# Substitutions in a nanobody against a PepSY domain-containing protein

The target was a PepSY domain-containing protein from Methylocystaceae.

Target sequence: MPIATEQLEAIDATLATAAADQAAVSALRQVAPGLTAMRCDKADIQDETPFRTYENCDLFLIDARDHCVKITADPTIATGLVVAPKR

Starting nanobody, numbered sequentially along the chain: QVQLQESGGGLVQPGGSLRLSCAASGFTLSDYDMSWVRQAPGEGREWVSSIDGSDGSTYYDDSVKGRFTIARDNVKNTLYLLMDSLKSDDTAVYYCTTYLIDEYGDELRFVWGQGTQVTVSS

Predicted structure:
């Protein structure tokens, strides 16, 4: 599902000062209801390049079919959002 | 519990061959994109090869292309790395890896096993 420009703006506003915790995940689900949202520890995603970075967290996009998860930089194919700590 | 268990490593002469195995439990391996990564002493993790869960397409780092083959056996729920023409630079601990989403959809995890040591003596 493509991520609309207005959704990206809402995501940016939601994550601007957020920690990478379940509160952030819940907030993302509210502003981007067509996308899945989850968190990831930095150690588990340390080799991937963030889609966007913020003061206290990084955002990654995923393309997931059932159980097949790929980190993607392409918002037109993304199905979900992952927030992770910066370090 | 989700687990990956690598095996098949060992000591081999340059030019030799090994087949690494990665037994998956707690999930169906063929539903996931799977990768082999390796880590030599004092080095970072290096991606080696991947197989796409959806269509079975295979991908290789240039340093191993033509020498290594990634494969899977859905009946045994096992991933393989067939390594030919081994070089001393291939000496490393080899891990199979995947990304999994937890049962509640809240957490993404990177999963890997204990690794299996490959040593190519020169």
């Amino acid at each position: 599902m493509p991520i609309a420009t207005e959704q990206l703006e809402a995501i940016d506003a939601t994550l601007a000062t957020a920690a990478a915790d379940q509160a952030a995940v819940s907030a993302l689900r509210q502003v981007a209801p067509g996308l899945t949202a989850m968190r990831c520890d930095k150690a588990d995603i340390q080799d991937e390049t963030p889609f966007r970075t913020y003061e206290n967290c990084d955002l990654f996009l995923i393309d997931a079919r059932d159980h097949c998860v790929k980190i993607t930089a392409d918002p037109t194919i993304a199905t979900g959002l992952v927030v992770a700590p910066k370090r | 519990q989700v687990q990956l268990q690598e095996s098949g490593g060992g000591l081999v002469q340059p030019g030799g061959s090994l087949r690494l195995s990665c037994a998956a439990s707690g999930f169906t391996l063929s539903d996931y994109d799977m990768s082999w990564v390796r880590q030599a002493p004092g080095e970072g993790r290096e991606w080696v090869s991947s197989i796409d869960g959806s269509d079975g397409s295979t991908y290789y780092d240039d340093s191993v292309k033509g020498r290594f083959t990634i494969a899977r056996d859905n009946v045994k729920n096992t991933l393989y790395l067939l390594m030919d023409s081994l070089k001393s630079d291939d000496t490393a601990v080899y891990y199979c890896t995947t990304y999994l989403i937890d049962e509640y959809g809240d957490e993404l995890r990177f999963v890997w096993g204990q690794g299996t040591q490959v040593t190519v003596s020169s």

All structures and substitution effects were inferred from computational predictions of the complex, and none was measured.

## Round 1: Y32M, L108F and R109S

Combining Y32M in CDR1 with L108F and R109S in CDR3 reduced predicted binding, so the starting nanobody remained the template. F108 kept leucine's contacts with target M38, R39 and V69 and also reached C40, I62 and V82. S109 settled against target D44, while position 32 stayed out of steady contact. The pose shifted, perhaps to accommodate the ring, but no single substitution could be blamed.

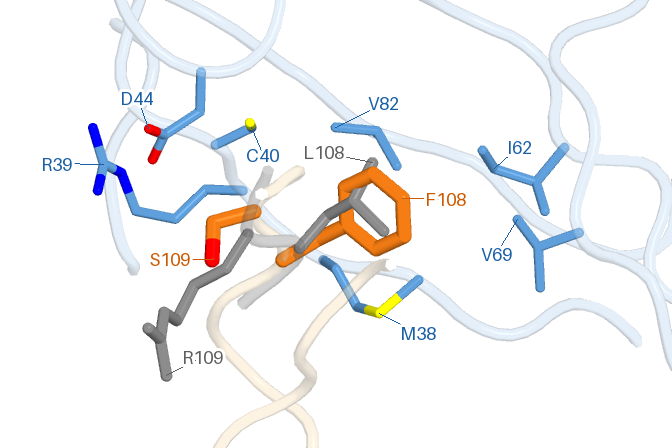
L108F and R109S near target M38, D44 and V69, with old side chains in gray, new ones in orange and target residues in blue. Only one of the repeated predictions is pictured each time, with dashes for its possible hydrogen bonds; the discussion ignores those that don't recur across predictions.

## Round 2: G105E

G105E left predicted binding essentially unchanged and was not kept. The backbone of this CDR3 residue exchanged a hydrogen bond to target R29 for one to Q22. Binder D106 lost its packing against Q22, while binder D33 gained contact with target C68, suggesting a roughly even trade.

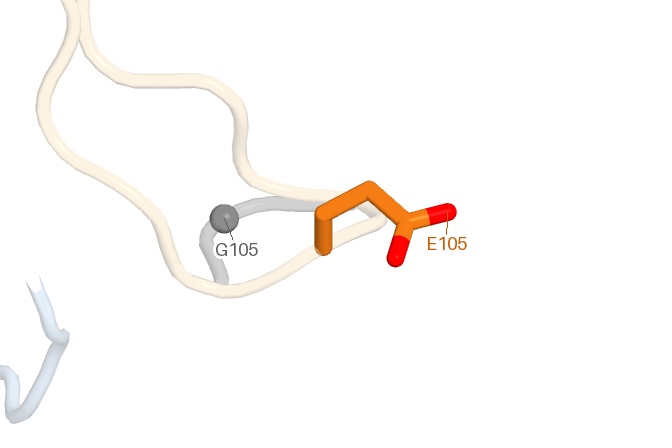
G105E, with the old binder overlaid on the new pose and no target residue near enough to draw.

## Round 3: D33N, L100F and E107Y

With D33N, L100F and E107Y, predicted affinity increased, and the variant became the template. Binder E107 had formed a salt bridge with target R39 but lay near the like charge of D41. Tyrosine gave up the bridge, packed against both residues and hydrogen-bonded to D41. In CDR1, N33 gained a hydrogen bond to the backbone of target H67 and rested against C68. Position 100 had no steady contact before or after, and the individual contributions were unresolved.

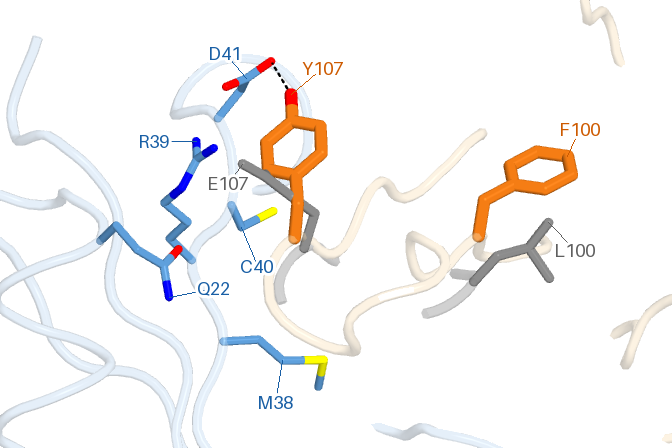
E107Y and L100F, shown with target Q22 and M38 through D41.

## Round 4: Y99I and F110N

The CDR3 pair Y99I and F110N gave a much poorer predicted binder. In the template, Y99 had packed against target C68 and V69 and hydrogen-bonded to the backbone of that loop, while F110 covered target C40, V69 and I71. The variant could not be placed reliably, so its contacts were unknown. Removing both rings plausibly took away much of the hydrophobic anchoring.

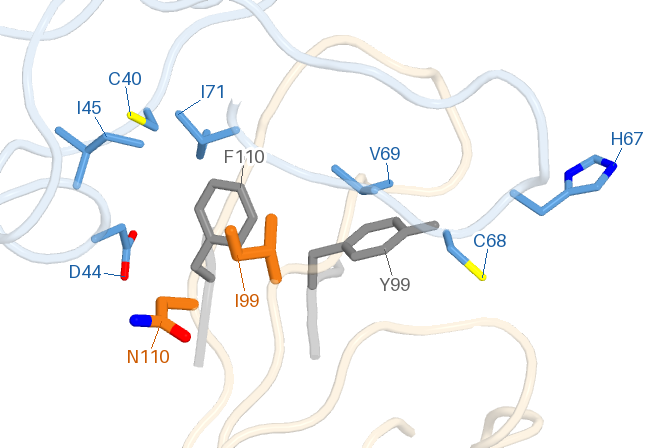
Y99I and F110N, with target residues including C40, C68, V69 and I71.

## Round 5: N33D

The reversion N33D came out ahead in the prediction and was carried forward. Binder D33 still touched target C68, although asparagine's hydrogen bond to the H67 backbone was gone. Binder Y59 gained contact with C68 as Y99 lost it, and binder W112 met target E48. The local contacts did not explain the gain, but it implied that the benefit in round 3 had come from L100F, E107Y or both.

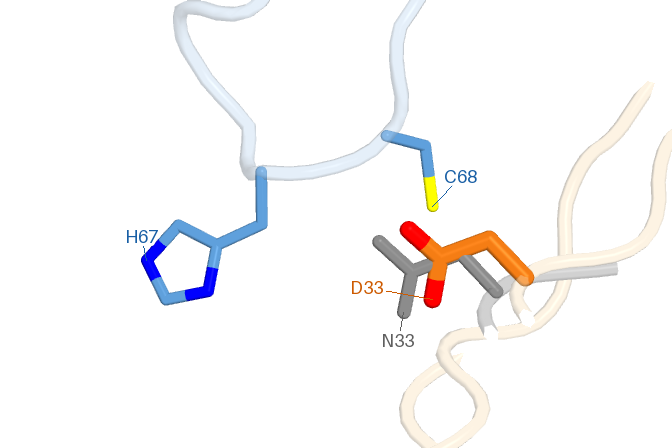
N33D beside target H67 and C68.

## Round 6: Y99I

On its own, Y99I sharply decreased predicted affinity. Isoleucine still packed against target V69 and also reached I71, but could not supply tyrosine's hydrogen bond to the V69 backbone. The pose moved, and new salt bridges from binder D33 and D52 to target K70 did not compensate. Hydrophobicity alone appeared insufficient here, with tyrosine's length, ring or hydroxyl probably also needed.

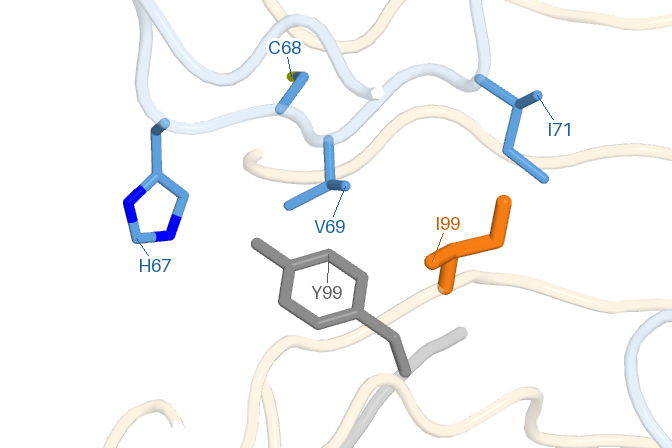
Y99I beside target H67, C68, V69 and I71.

## Round 7: I51P

Predicted binding was greatly reduced by I51P in CDR2. Isoleucine had only grazed target C68, and proline made no lasting contact, so the effect was probably indirect. Proline lacks a backbone amide hydrogen and may have distorted the strand leading into the loop. Consistent with this, binder Y59 lost its packing against target D66 and C68, and binder Y99 lost its hydrogen bond to target V69.

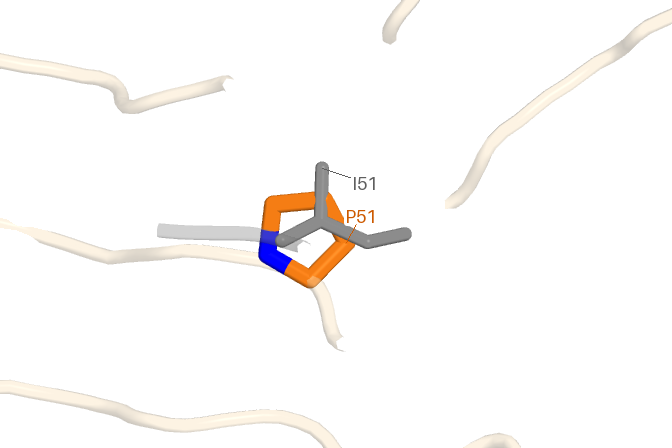
I51P, with no target residue close enough to appear.

## Round 8: F110K

F110K fell far behind the template in the prediction. Lysine preserved the backbone hydrogen bond to target D44 and packed against that residue, but abandoned the ring's contacts with C40, V69 and I71. The nanobody shifted, and its framework residues R45 and W47 lost packing too. A positive charge near an aspartate seemed a poor exchange for covering this nonpolar patch.

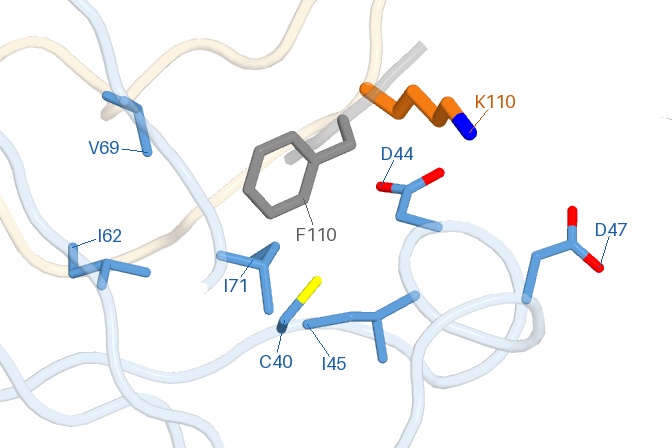
F110K among target residues including C40, D44, V69 and I71.

## Round 9: L108Y

L108Y was expected to hurt binding severely. Tyrosine retained leucine's backbone pairing with target R39 and its packing against M38, and extended to I62, V69 and V82. However, binder F110 lost contact with target I71. Together with round 1, this suggested that an aromatic ring at 108 fitted less well than leucine despite touching more of the target, possibly because it crowded its neighbours.

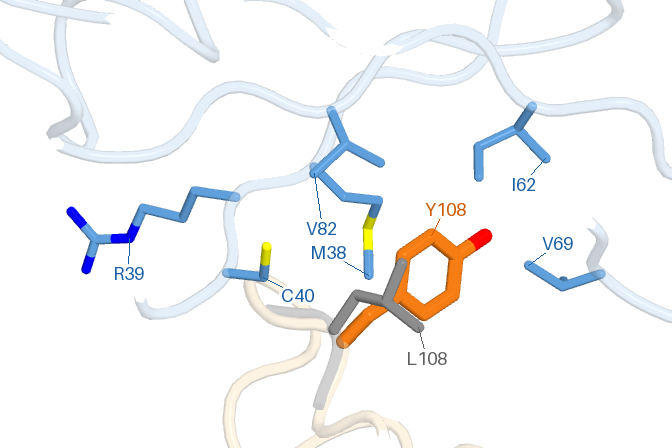
L108Y with target M38, R39, C40, I62, V69 and V82.

## Round 10: D106S and Y107F

Together, D106S and Y107F made a poorer predicted binder. Serine maintained the backbone pairing with target R39, but replaced the salt bridge to R29 with a hydrogen bond and no longer engaged Q22. F107 lay against target R39, C40 and D41, without the hydroxyl that had bonded to D41. Both substitutions removed polar interactions, so either could have caused the decline.

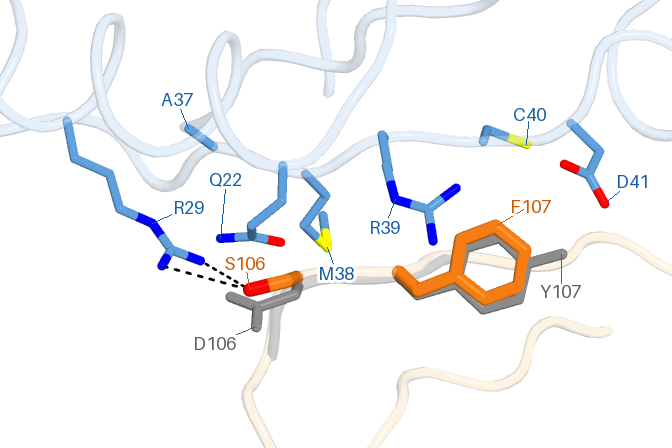
D106S and Y107F, with target residues including Q22, R29, R39 and D41.

## Round 11: F100I and R109K

Predicted affinity decreased steeply with F100I and R109K. Lysine kept arginine's salt bridge to target D44 but not its packing there, and neither residue at 100 steadily touched the target. Farther away, binder D33, R45 and W47 lost contacts. The small local changes did not account for so large a drop, though either substitution might have altered how CDR3 was supported.

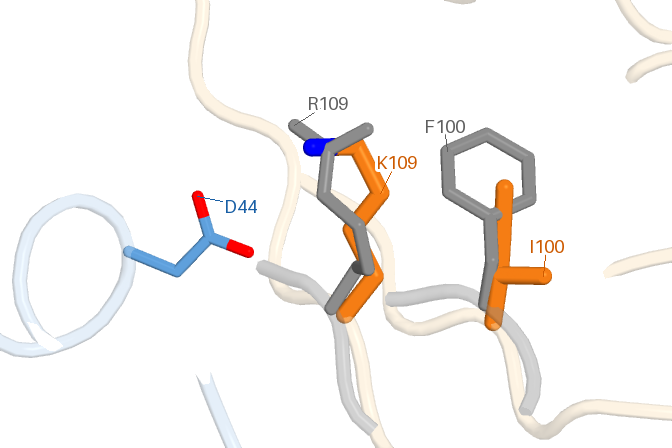
F100I and R109K, shown with target D44.

## Round 12: Y99D and I101L

The variant carrying Y99D and I101L came out far behind in the prediction. Binder Y99 had held target V69 through packing and a hydrogen bond, and binder I101 had rested against target M38. No dependable pose emerged for comparison. A short, charged aspartate beside a nonpolar surface was a likely problem, although I101L may have contributed.

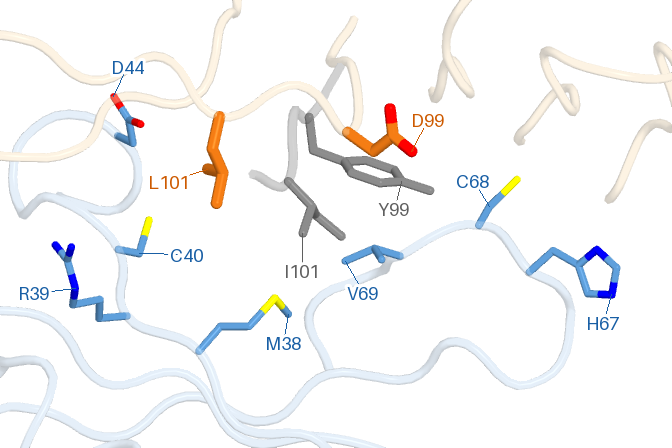
Y99D and I101L overlaid on the earlier pose, near target M38, C68 and V69.

## Round 13: D33V and Y107E

D33V with the reversion Y107E improved predicted binding, and both entered the template. Where binder D33 had touched target C68, valine lay against K70, whose long aliphatic stem can suit a small nonpolar partner. E107 recovered the salt bridge to target R39 and gave up tyrosine's contacts with D41.

The pose also changed, bringing binder D31 against target H67 and binder R45 to target A43 and Q46, while binder W47 and S50 lost contacts. The gain may have reflected this broader rearrangement and could not be assigned to either substitution alone.

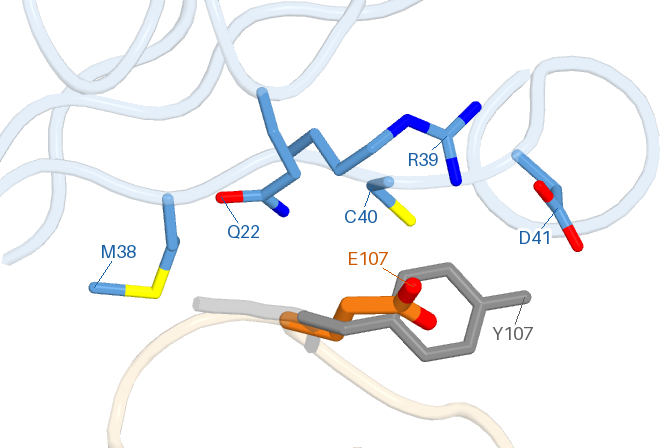
Y107E beside target Q22 and M38 through D41.

## Round 14: F110Y

F110Y caused a large decrease in predicted affinity. In this template, phenylalanine had packed against target C40, D44 and I45, whereas tyrosine engaged D44 and I71. The nanobody moved, losing the contacts of its D31 and V33 with target H67 and K70. As with lysine, the site seemed to accommodate a polar group poorly, even one as small as a hydroxyl.

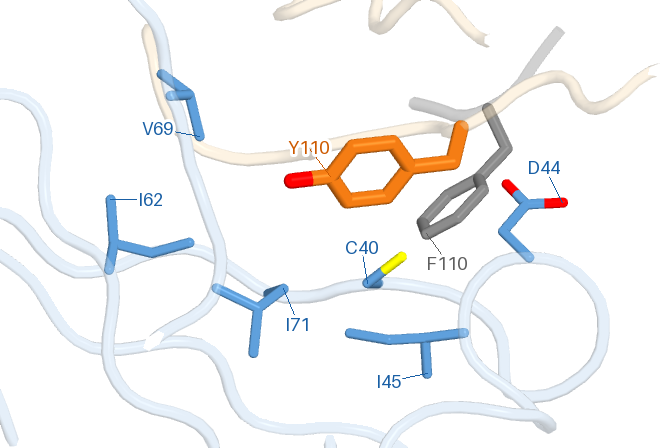
F110Y among target residues including C40, D44, I45 and I71.

## Round 15: V33D, Y99D and E107Y

A much poorer predicted binder resulted from V33D, Y99D and E107Y. The template's Y99 had lain along target V69, K70 and I71 and hydrogen-bonded to the I71 backbone, while its V33 and E107 engaged target K70 and R39. The variant's placement was too uncertain to assign contacts. Because it differed from the round 5 template only by Y99D, that substitution most likely explained the loss of a defined pose.

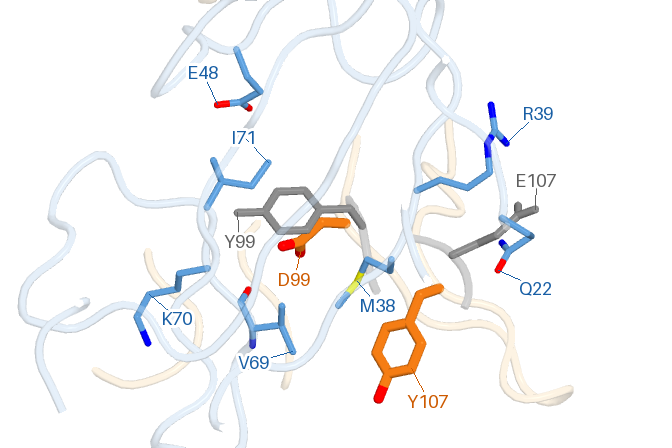
Y99D and E107Y overlaid on the earlier pose, with target residues including R39, V69, K70 and I71.

## Round 16: G53L, G105M and E107A

G53L, G105M and E107A together greatly reduced predicted binding. In CDR2, G53 had only brushed target C68, and leucine found no steady partner. The backbone at binder position 105 switched from target R29 to Q22 and R39, while A107 still touched R39 but lost the salt bridge. The pose shifted as well. The lost charge and the replacement of flexible glycines were both plausible causes.

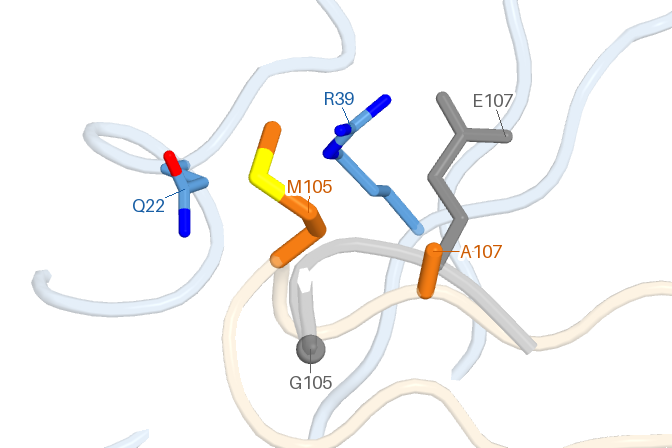
G105M and E107A near target Q22 and R39, with the old binder overlaid on the new pose.

## The design with D33V and L100F

The round 13 template was the best overall and a far better predicted binder than the start, with a confidently modelled interface. After the reversions, only D33V and L100F remained.

Final sequence: QVQLQESGGGLVQPGGSLRLSCAASGFTLSDYVMSWVRQAPGEGREWVSSIDGSDGSTYYDDSVKGRFTIARDNVKNTLYLLMDSLKSDDTAVYYCTTYFIDEYGDELRFVWGQGTQVTVSS

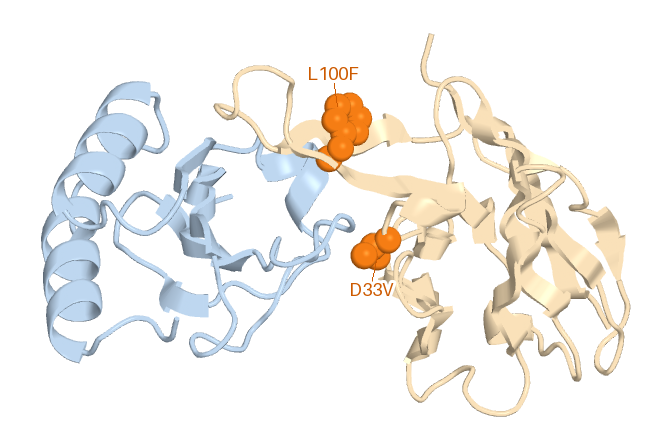
The final complex, with the target in pale blue, the binder in pale orange and side chains differing from the start as orange spheres.

The predictions favored a CDR3 that paired its backbone with target R39 through positions 106 and 108 and covered the adjacent nonpolar surface. The clearest preferences were tyrosine at 99, which both packed and hydrogen-bonded along the target's V69 to I71 loop, leucine at 108 against target M38, and phenylalanine at 110 against target C40. Binder I101 added aliphatic packing but was never varied alone.

Around this core, the favored design placed acidic D106 and E107 opposite target R29 and R39, although tyrosine also served at 107. It set a small hydrophobic residue at 33 against target K70, and its framework R45 and W112 engaged target D47 and D44. Binder F100 accompanied every improvement without an explanatory contact.

The predictions argued against isoleucine or aspartate at 99, aromatic rings at 108, polar groups at 110 and proline at 51. Touching more of the target did not by itself raise predicted affinity, which seemed to depend more on side chains that fitted without disturbing their neighbours.